# Editing a nanobody against TusB

One leucine, near the end of a target helix, sat at the centre of this site, with side chains from the nanobody's framework and CDR3 gathered around it. The target was TusB, a sulfurtransferase complex subunit from Acinetobacter. Every structure and effect on binding here was a computed guess, presumably reasonable, but never measured.

The target sequence: MLISTLFLIQSDYSSASTKLVQLQPLLQCSDSVVLMGDAVLHAQHDALQHVERLYVLDTDAALLTPQLPTHIQVISYAQFADICLAHTRCMSIK

The starting nanobody: QVQLVESGGGLVQAGDSLRLSCAASGLTFSPYIMGWFRQAPGREREFVASIHNPDNPYYGTDSVKGRFAISRDNAKNTMYLQMNSLKPEDTAVYYCAANVNVDEDYYLNYWGQGTQVTVSS

Folding the sequences together gives this model.
């Protein structure tokens, strides 16, 4: 049975970069990342470069007004619930 | 150990209502997210509705929104899906699921075994 973790990045803008660097070596190919709140402003962070399933909630996507990064999927709260419950576990990174 | 048990399914006519229940046992804390999903034969699982702690509901499609209402009773650790104006397209096995906080930053997901809803025309 595969363990798949959905990481919820809920860190403040100022701390999120460090948290993403710390997370990067722990990511498995089955894992996914959701950026939330001000952490969305780190969407192009180098630590996220190889994350296949990277999500931003549509309510937070307005912070990226000019152009969305190409590897990020914008999701609704309904899609978030589906994605969350499709993983074996979730971890909040604050 | 956490268990989720669905009930309330059955055979009804188009236009009828049903209320599904999902009783949770073995919980130490209230779930962060509880949700309903459905799967018709030969189709992929479809998100129906979720309720996020404390009581924020979300719905999957416009066809469900306004006809279905999700709620929960924390005293009974039970979630409900009120389904009104049922259509044959709503025919499916309905599953409940819960994302349960087991530590401050750590959550596990649990699924029920499903209850059949059949809507005849």
């Amino acid at each position: 049975m595969l363990i798949s973790t959905l990481f919820l990045i809920q860190s403040d803008y100022s701390s999120a970069s460090t948290k993403l660097v710390q997370l990067q070596p722990l990511l498995q190919c089955s894992d996914s990342v959701v950026l939330m709140g001000d952490a969305v402003l780190h969407a192009q962070h180098d630590a996220l470069q190889h994350v296949e399933r990277l999500y931003v909630l549509d309510t937070d996507a307005a912070l990226l007004t000019p152009q969305l990064p190409t590897h990020i999927q914008v999701i609704s709260y309904a899609q978030f619930a589906d994605i969350c419950l499709a993983h074996t576990r979730c971890m909040s990174i604050k | 150990q956490v268990q989720l048990v669905e009930s309330g399914g059955g055979l009804v006519q188009a236009g009828d209502s049903l209320r599904l229940s999902c009783a949770a046992s073995g919980l130490t804390f209230s779930p962060y997210i509880m949700g309903w999903f459905r799967q018709a034969p030969g189709r992929e699982r479809e998100f129906v509705a979720s309720i996020h702690n404390p009581d924020n509901p979300y719905y999957g499609t416009d066809s469900v929104k306004g006809r279905f209402a999700i709620s929960r009773d924390n005293a009974k650790n039970t979630m409900y899906l009120q389904m009104n104006s049922l259509k044959p397209e709503d025919t499916a096995v309905y599953y409940c699921a819960a994302n349960v906080n087991v530590d401050e930053d750590y959550y596990l997901n649990y699924w029920g075994q499903g209850t059949q809803v059949t809507v005849s025309s």

We'll number each chain sequentially, without an antibody scheme. That leucine was the target's L85, surrounded by binder residues F37, A97, N109 and W111. Along the same helix lay Y77, F80, A81 and C84, facing CDR1 and CDR2. Beyond it, a short loop led into a target strand, R89 to S92, which paired backbone to backbone with CDR3.

## Round 1: positions 50 and 106

Introduced into the starting design, S to T at position 50 and Y to D at position 106 produced a large loss in predicted binding. The binder's S50 had grazed target A81, while Y106 had hydrogen-bonded to target R89 and rested against R89 and M91. The variant could not be placed reliably on the target, so neither edit could be singled out. Both were dropped.

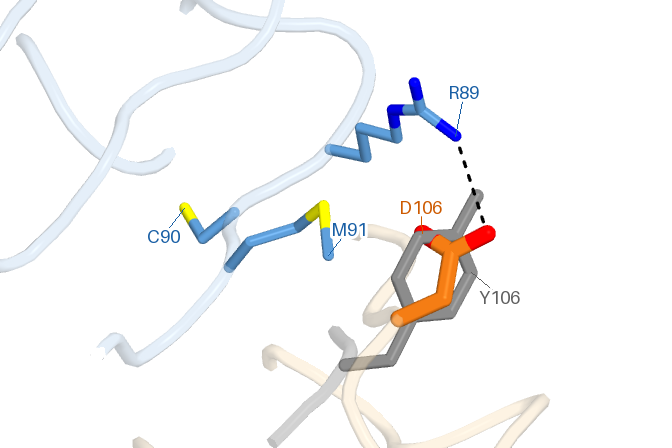
Y to D at position 106, with the old side chain gray, the new one orange, and target R89, C90 and M91 blue. Only one of the repeated predictions is pictured each time, with dashes for its possible hydrogen bonds; a bond that most other predictions lack is treated as absent in the text.

## Round 2: positions 52, 105 and 106

With H to F at position 52, D to N at position 105 and Y to I at position 106, the binder's modelled hold was stronger. H52 had leaned only on target F80; F52 reached Y77 and A81 too, plausibly because a nonpolar ring suited this aromatic patch. N105 kept the backbone hydrogen bond to target S92, while I106 gave up the tyrosine's contacts with R89. The salt bridge from binder R45 to target D82 also disappeared. No edit could take sole credit, and all three were carried forward.

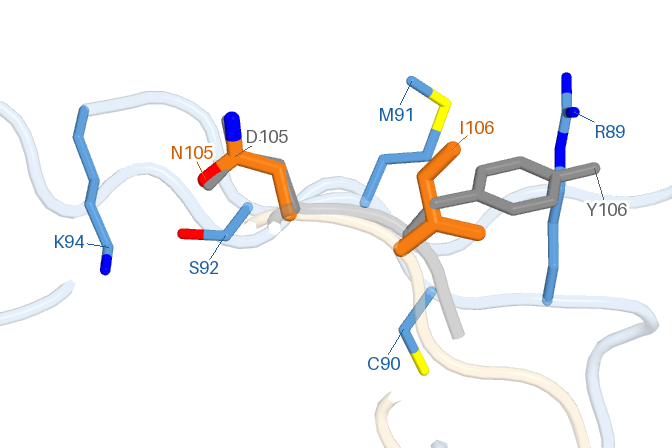
D to N at position 105 and Y to I at position 106, beside target R89 to S92 and K94.

## Round 3: positions 50 and 97

S to I at position 50 and A to L at position 97 were flagged for a large predicted affinity loss. Both original side chains were small and faced the target helix, S50 near A81 and A97 against L85. Larger replacements may have crowded it, though no dependable complex emerged to show this. Neither was kept.

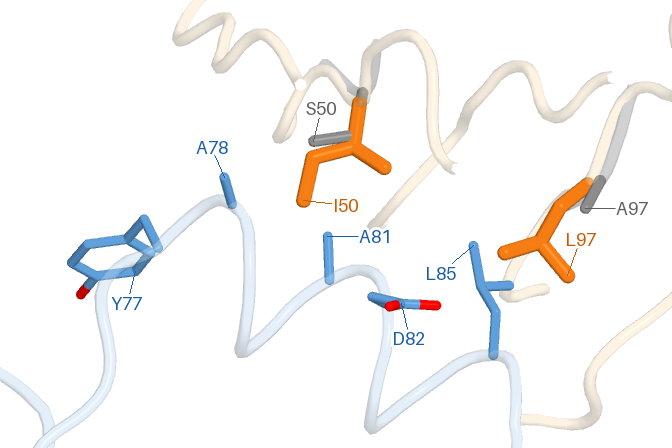
S to I at position 50 and A to L at position 97, laid onto the earlier design's pose near target A81, D82 and L85.

## Round 4: positions 52 and 59

When F to I at position 52 and Y to N at position 59 were introduced, the modelled complex was weaker. I52 still met target Y77 and F80 but lost A81, and N59, like the tyrosine before it, only skimmed the helix. Isoleucine perhaps covered the patch less well than a flat ring, although the second edit could have contributed. We set both aside.

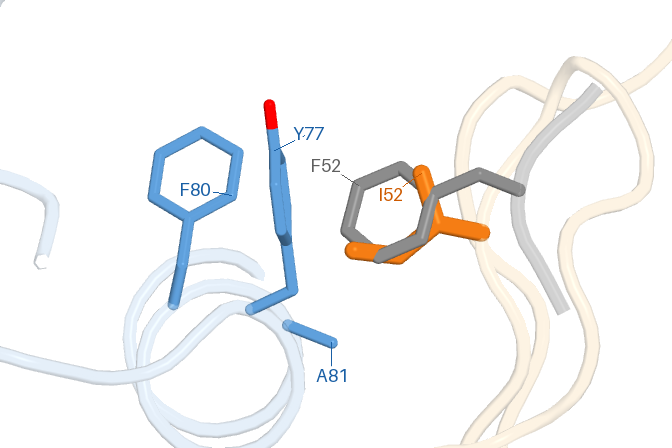
F to I at position 52, with target Y77, F80 and A81.

## Round 5: position 109

As a result of N to T at position 109, predicted affinity increased. Threonine preserved the hydrogen bonds to the target backbone at C84 and H87, along with the contact with L85. It added packing against target T88 and a backbone-to-backbone hydrogen bond there. A compact polar side chain apparently let CDR3 settle against the end of the helix. This became the best design so far.

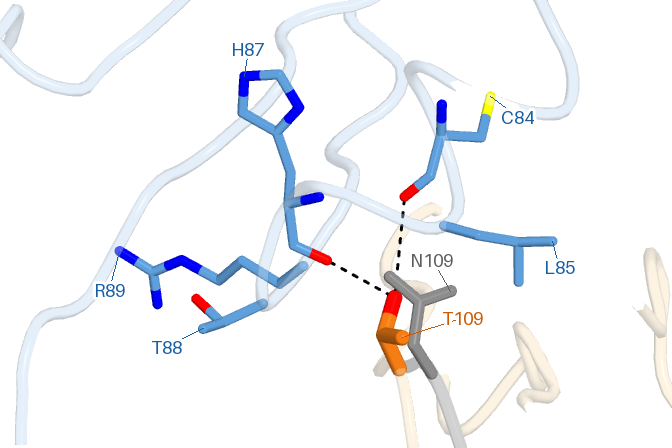
N to T at position 109, with target C84, L85, H87, T88 and R89.

## Round 6: positions 29 and 30

The variant with F to G at position 29 and S to P at position 30 was expected to bind more tightly than the best design so far. Neither position touched the target consistently, before or after, so contacts did not explain the gain. Flexible glycine and rigid proline might have reshaped CDR1. Both edits stayed.

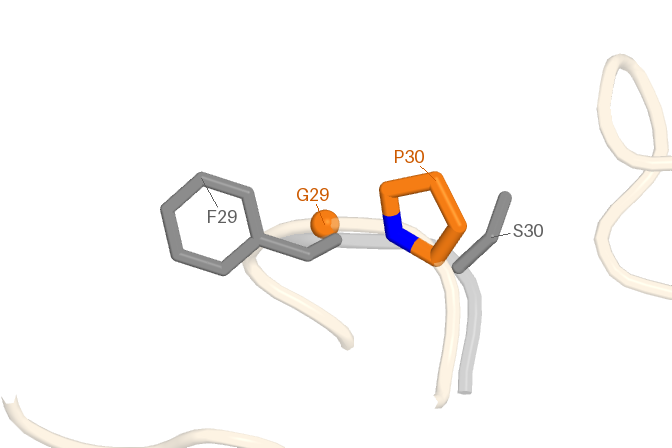
F to G at position 29 and S to P at position 30, with no target residue close enough to draw.

## Round 7: position 109

Introduced into the best design so far, T to I at position 109 produced a large loss in computed binding. Isoleucine still lay against target L85 and T88, but the hydrogen bonds to H87 and T88 vanished, and binder F37 lost contact with target D82. Replacing a hydroxyl with a bulkier hydrocarbon group probably pushed the backbones out of alignment. Threonine remained.

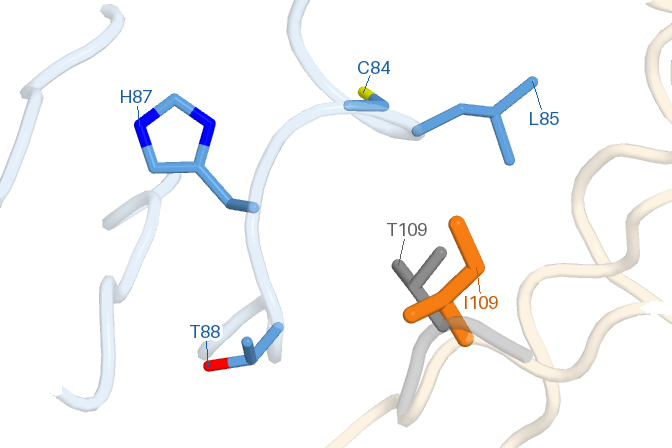
T to I at position 109, with target C84, L85, H87 and T88.

## Round 8: positions 52 and 106

With F to A at position 52 and I to T at position 106, the binder's predicted hold was much weaker. Alanine kept none of the ring's contacts with target Y77, F80 and A81, and T106 merely brushed target M91, where isoleucine had packed. The missing ring seemed the likelier cause, consistent with round 4, but the edits were not separated. Both were discarded.

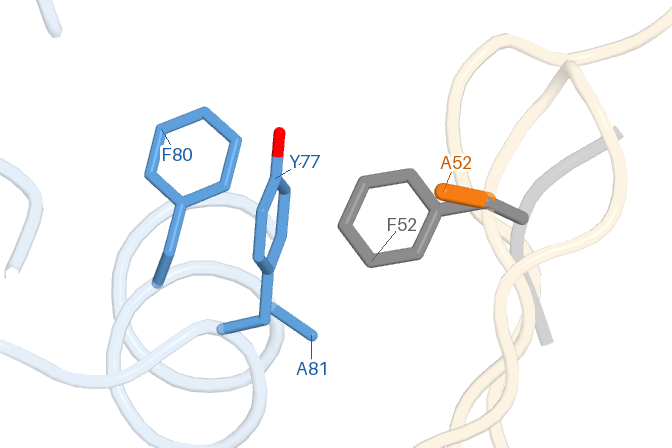
F to A at position 52, with target Y77, F80 and A81.

## Round 9: position 97

A to Y at position 97 drew a flag for a steep fall in predicted affinity. The alanine had only lightly touched target L85, and with tyrosine there was no trustworthy placement of the binder. This edit came alone, suggesting that a light contact here did not mean room for a ring. Alanine stayed.

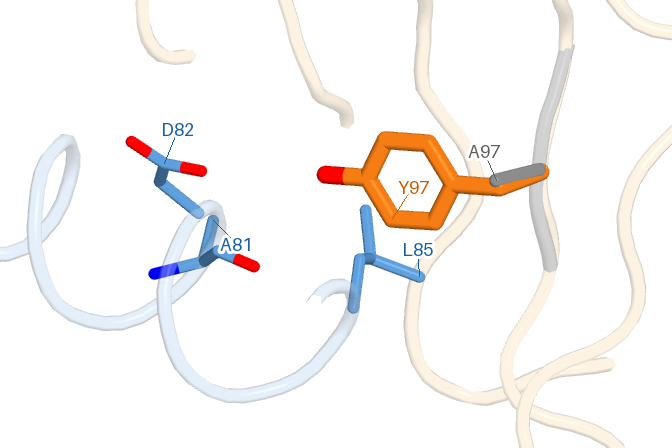
A to Y at position 97, laid onto the earlier design's pose beside target A81, D82 and L85.

## Round 10: positions 32 and 101

When Y to W at position 32 and N to Q at position 101 were introduced, the computed complex was tighter. Y32 had just reached target F80, whereas the broader tryptophan ring lay against F80, C84 and the strand residue L8. Position 101 made no lasting contact in either form. The added hydrophobic packing was therefore the likely, though not isolated, explanation. Both edits went forward.

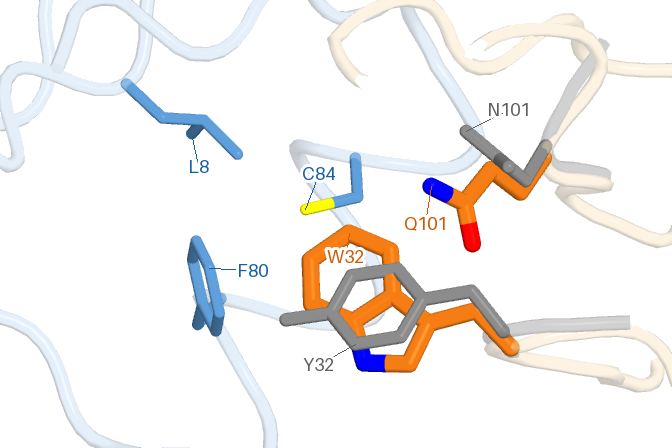
Y to W at position 32 and N to Q at position 101, with target L8, F80 and C84.

## Round 11: position 35

As a result of G to S at position 35, modelled affinity decreased. Both residues only grazed target L85, and binder A97 even gained contact with it, so the contacts offered no clear reason. Perhaps even a small side chain strained this spot. We kept glycine.

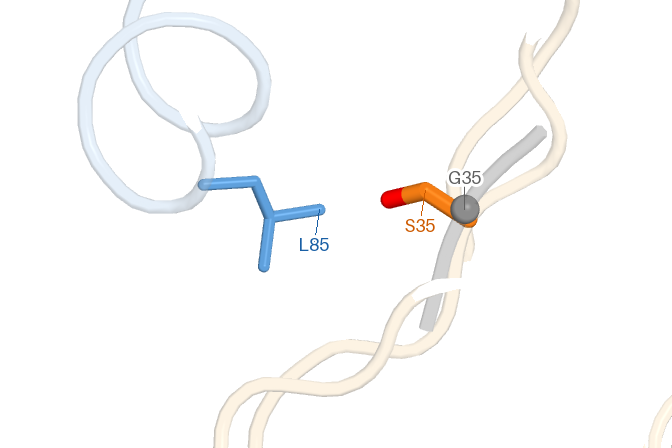
G to S at position 35, beside target L85.

## Round 12: positions 33, 106 and 109

The variant with I to V at position 33, I to L at position 106 and T to G at position 109 was expected to bind about as well as the best design so far. V33 lost target C84, while L106 picked up R89. Of threonine's interactions, G109 retained only the backbone hydrogen bond with target T88, one that isoleucine had lost. New contacts may have compensated: binder W32 reached target C90, and binder N99 met L85 and hydrogen-bonded to the C84 backbone. The edits were not adopted.

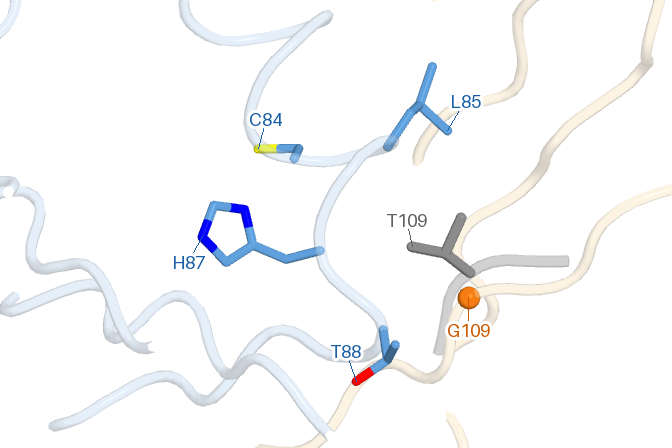
T to G at position 109, with target C84, L85, H87 and T88.

## Round 13: positions 35 and 58

Introduced together, G to I at position 35 and Y to R at position 58 produced a large loss in predicted binding. G35 had sat near target L85, and Y58 had covered target Y77 and A78; the variant gave no reliable complex. Crowding at 35 would fit round 11, but trading an aromatic ring for a charge could also have hurt. Neither edit survived.

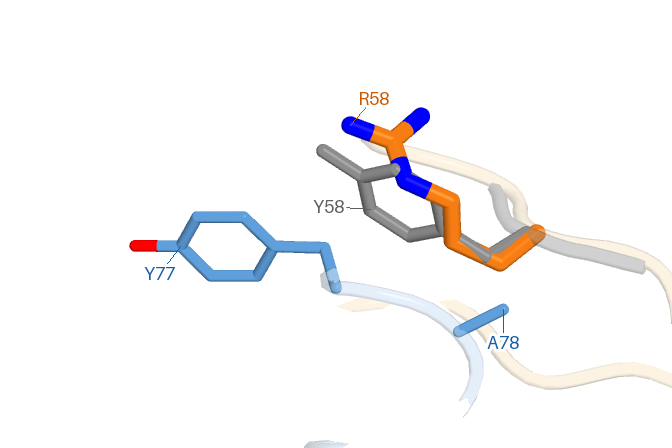
Y to R at position 58, laid onto the earlier design's pose beside target Y77 and A78.

## Round 14: positions 59 and 107

With Y to W at position 59 and Y to F at position 107, the modelled hold was essentially unchanged. Position 59 still only skimmed target A78. F107 kept both the packing and the backbone hydrogen bond with target C90, suggesting that the tyrosine's hydroxyl contributed little. The best design so far stood.

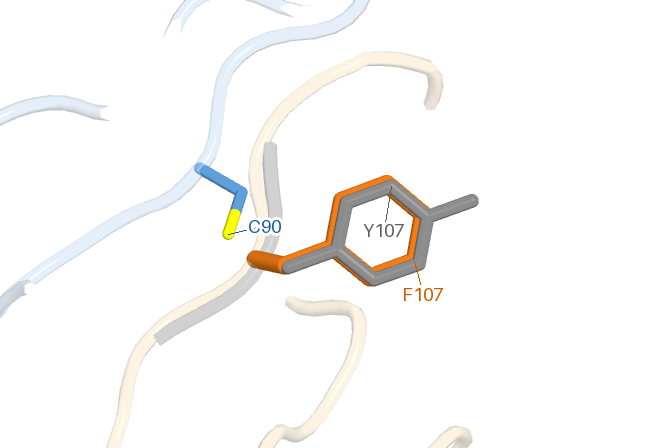
Y to F at position 107, beside target C90.

## Round 15: positions 34, 99 and 107

M to F at position 34, N to F at position 99 and Y to L at position 107 were flagged for a large computed affinity loss. F34 lost a faint contact with target L85, F99 pressed against C84 and C90, and L107 preserved the interactions with C90. Elsewhere, binder W32, N105 and T109 lost packing against target C84, S92 and T88 respectively, although N105 gained a hydrogen bond. The new rings may have displaced their neighbours, but no single cause was established. All three edits were dropped.

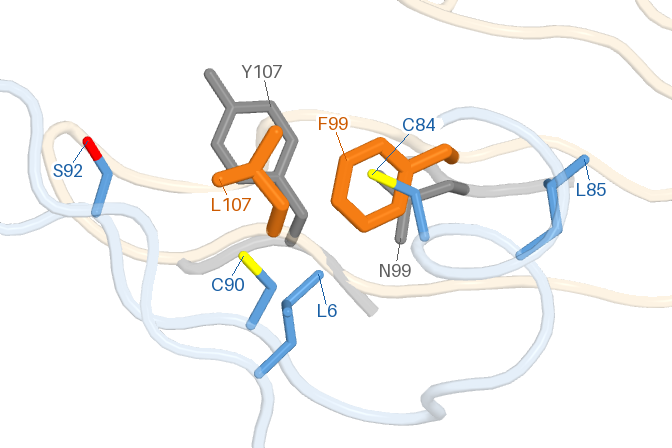
Y to L at position 107 and N to F at position 99, with target L6, C84, L85, C90 and S92.

## Round 16: position 103

When D to S at position 103 was introduced, the predicted complex was about as tight as before. Neither residue engaged the target steadily, so the negative charge appeared to matter little. Aspartate stayed.

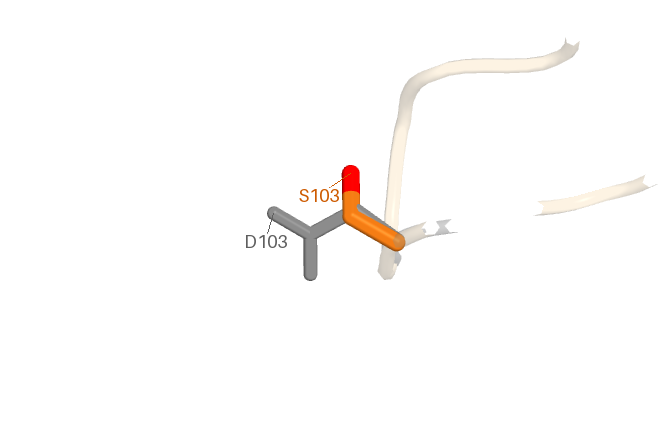
D to S at position 103, with no target residue near enough to show.

## What this target wanted

The best design overall came from round 10, and its predicted binding was far better than the starting nanobody's. It combined the edits from rounds 2, 5, 6 and 10.

Its sequence: QVQLVESGGGLVQAGDSLRLSCAASGLTGPPWIMGWFRQAPGREREFVASIFNPDNPYYGTDSVKGRFAISRDNAKNTMYLQMNSLKPEDTAVYYCAANVQVDENIYLTYWGQGTQVTVSS

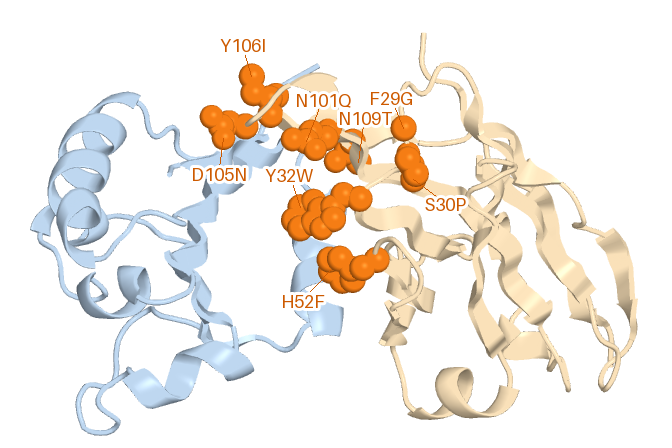
The whole final complex, with the target pale blue, the binder pale orange and side chains that differ from the start as orange spheres.

The predictions favored broad hydrophobic cover for the target helix. The binder's W32 lay against target L8, F80 and C84, its F52 against Y77, F80 and A81, and its Y58 against Y77 and A78. Binder I33, F37 and F47 completed that surface.

Along the target's loop and strand, they favored backbone pairing, from binder N105, Y107 and T109 to target S92, C90 and T88. Position 107 accepted tyrosine or phenylalanine. At 109, small, polar threonine did better than asparagine, glycine was tolerated alongside other edits, and isoleucine was costly.

Close to target A81 and L85, they favored keeping binder G35, S50 and A97 small, although position 50 was never edited alone. The changes to avoid, by these predictions, were added bulk at those positions, loss of the ring at 52, and disruption of the backbone pairing at 109.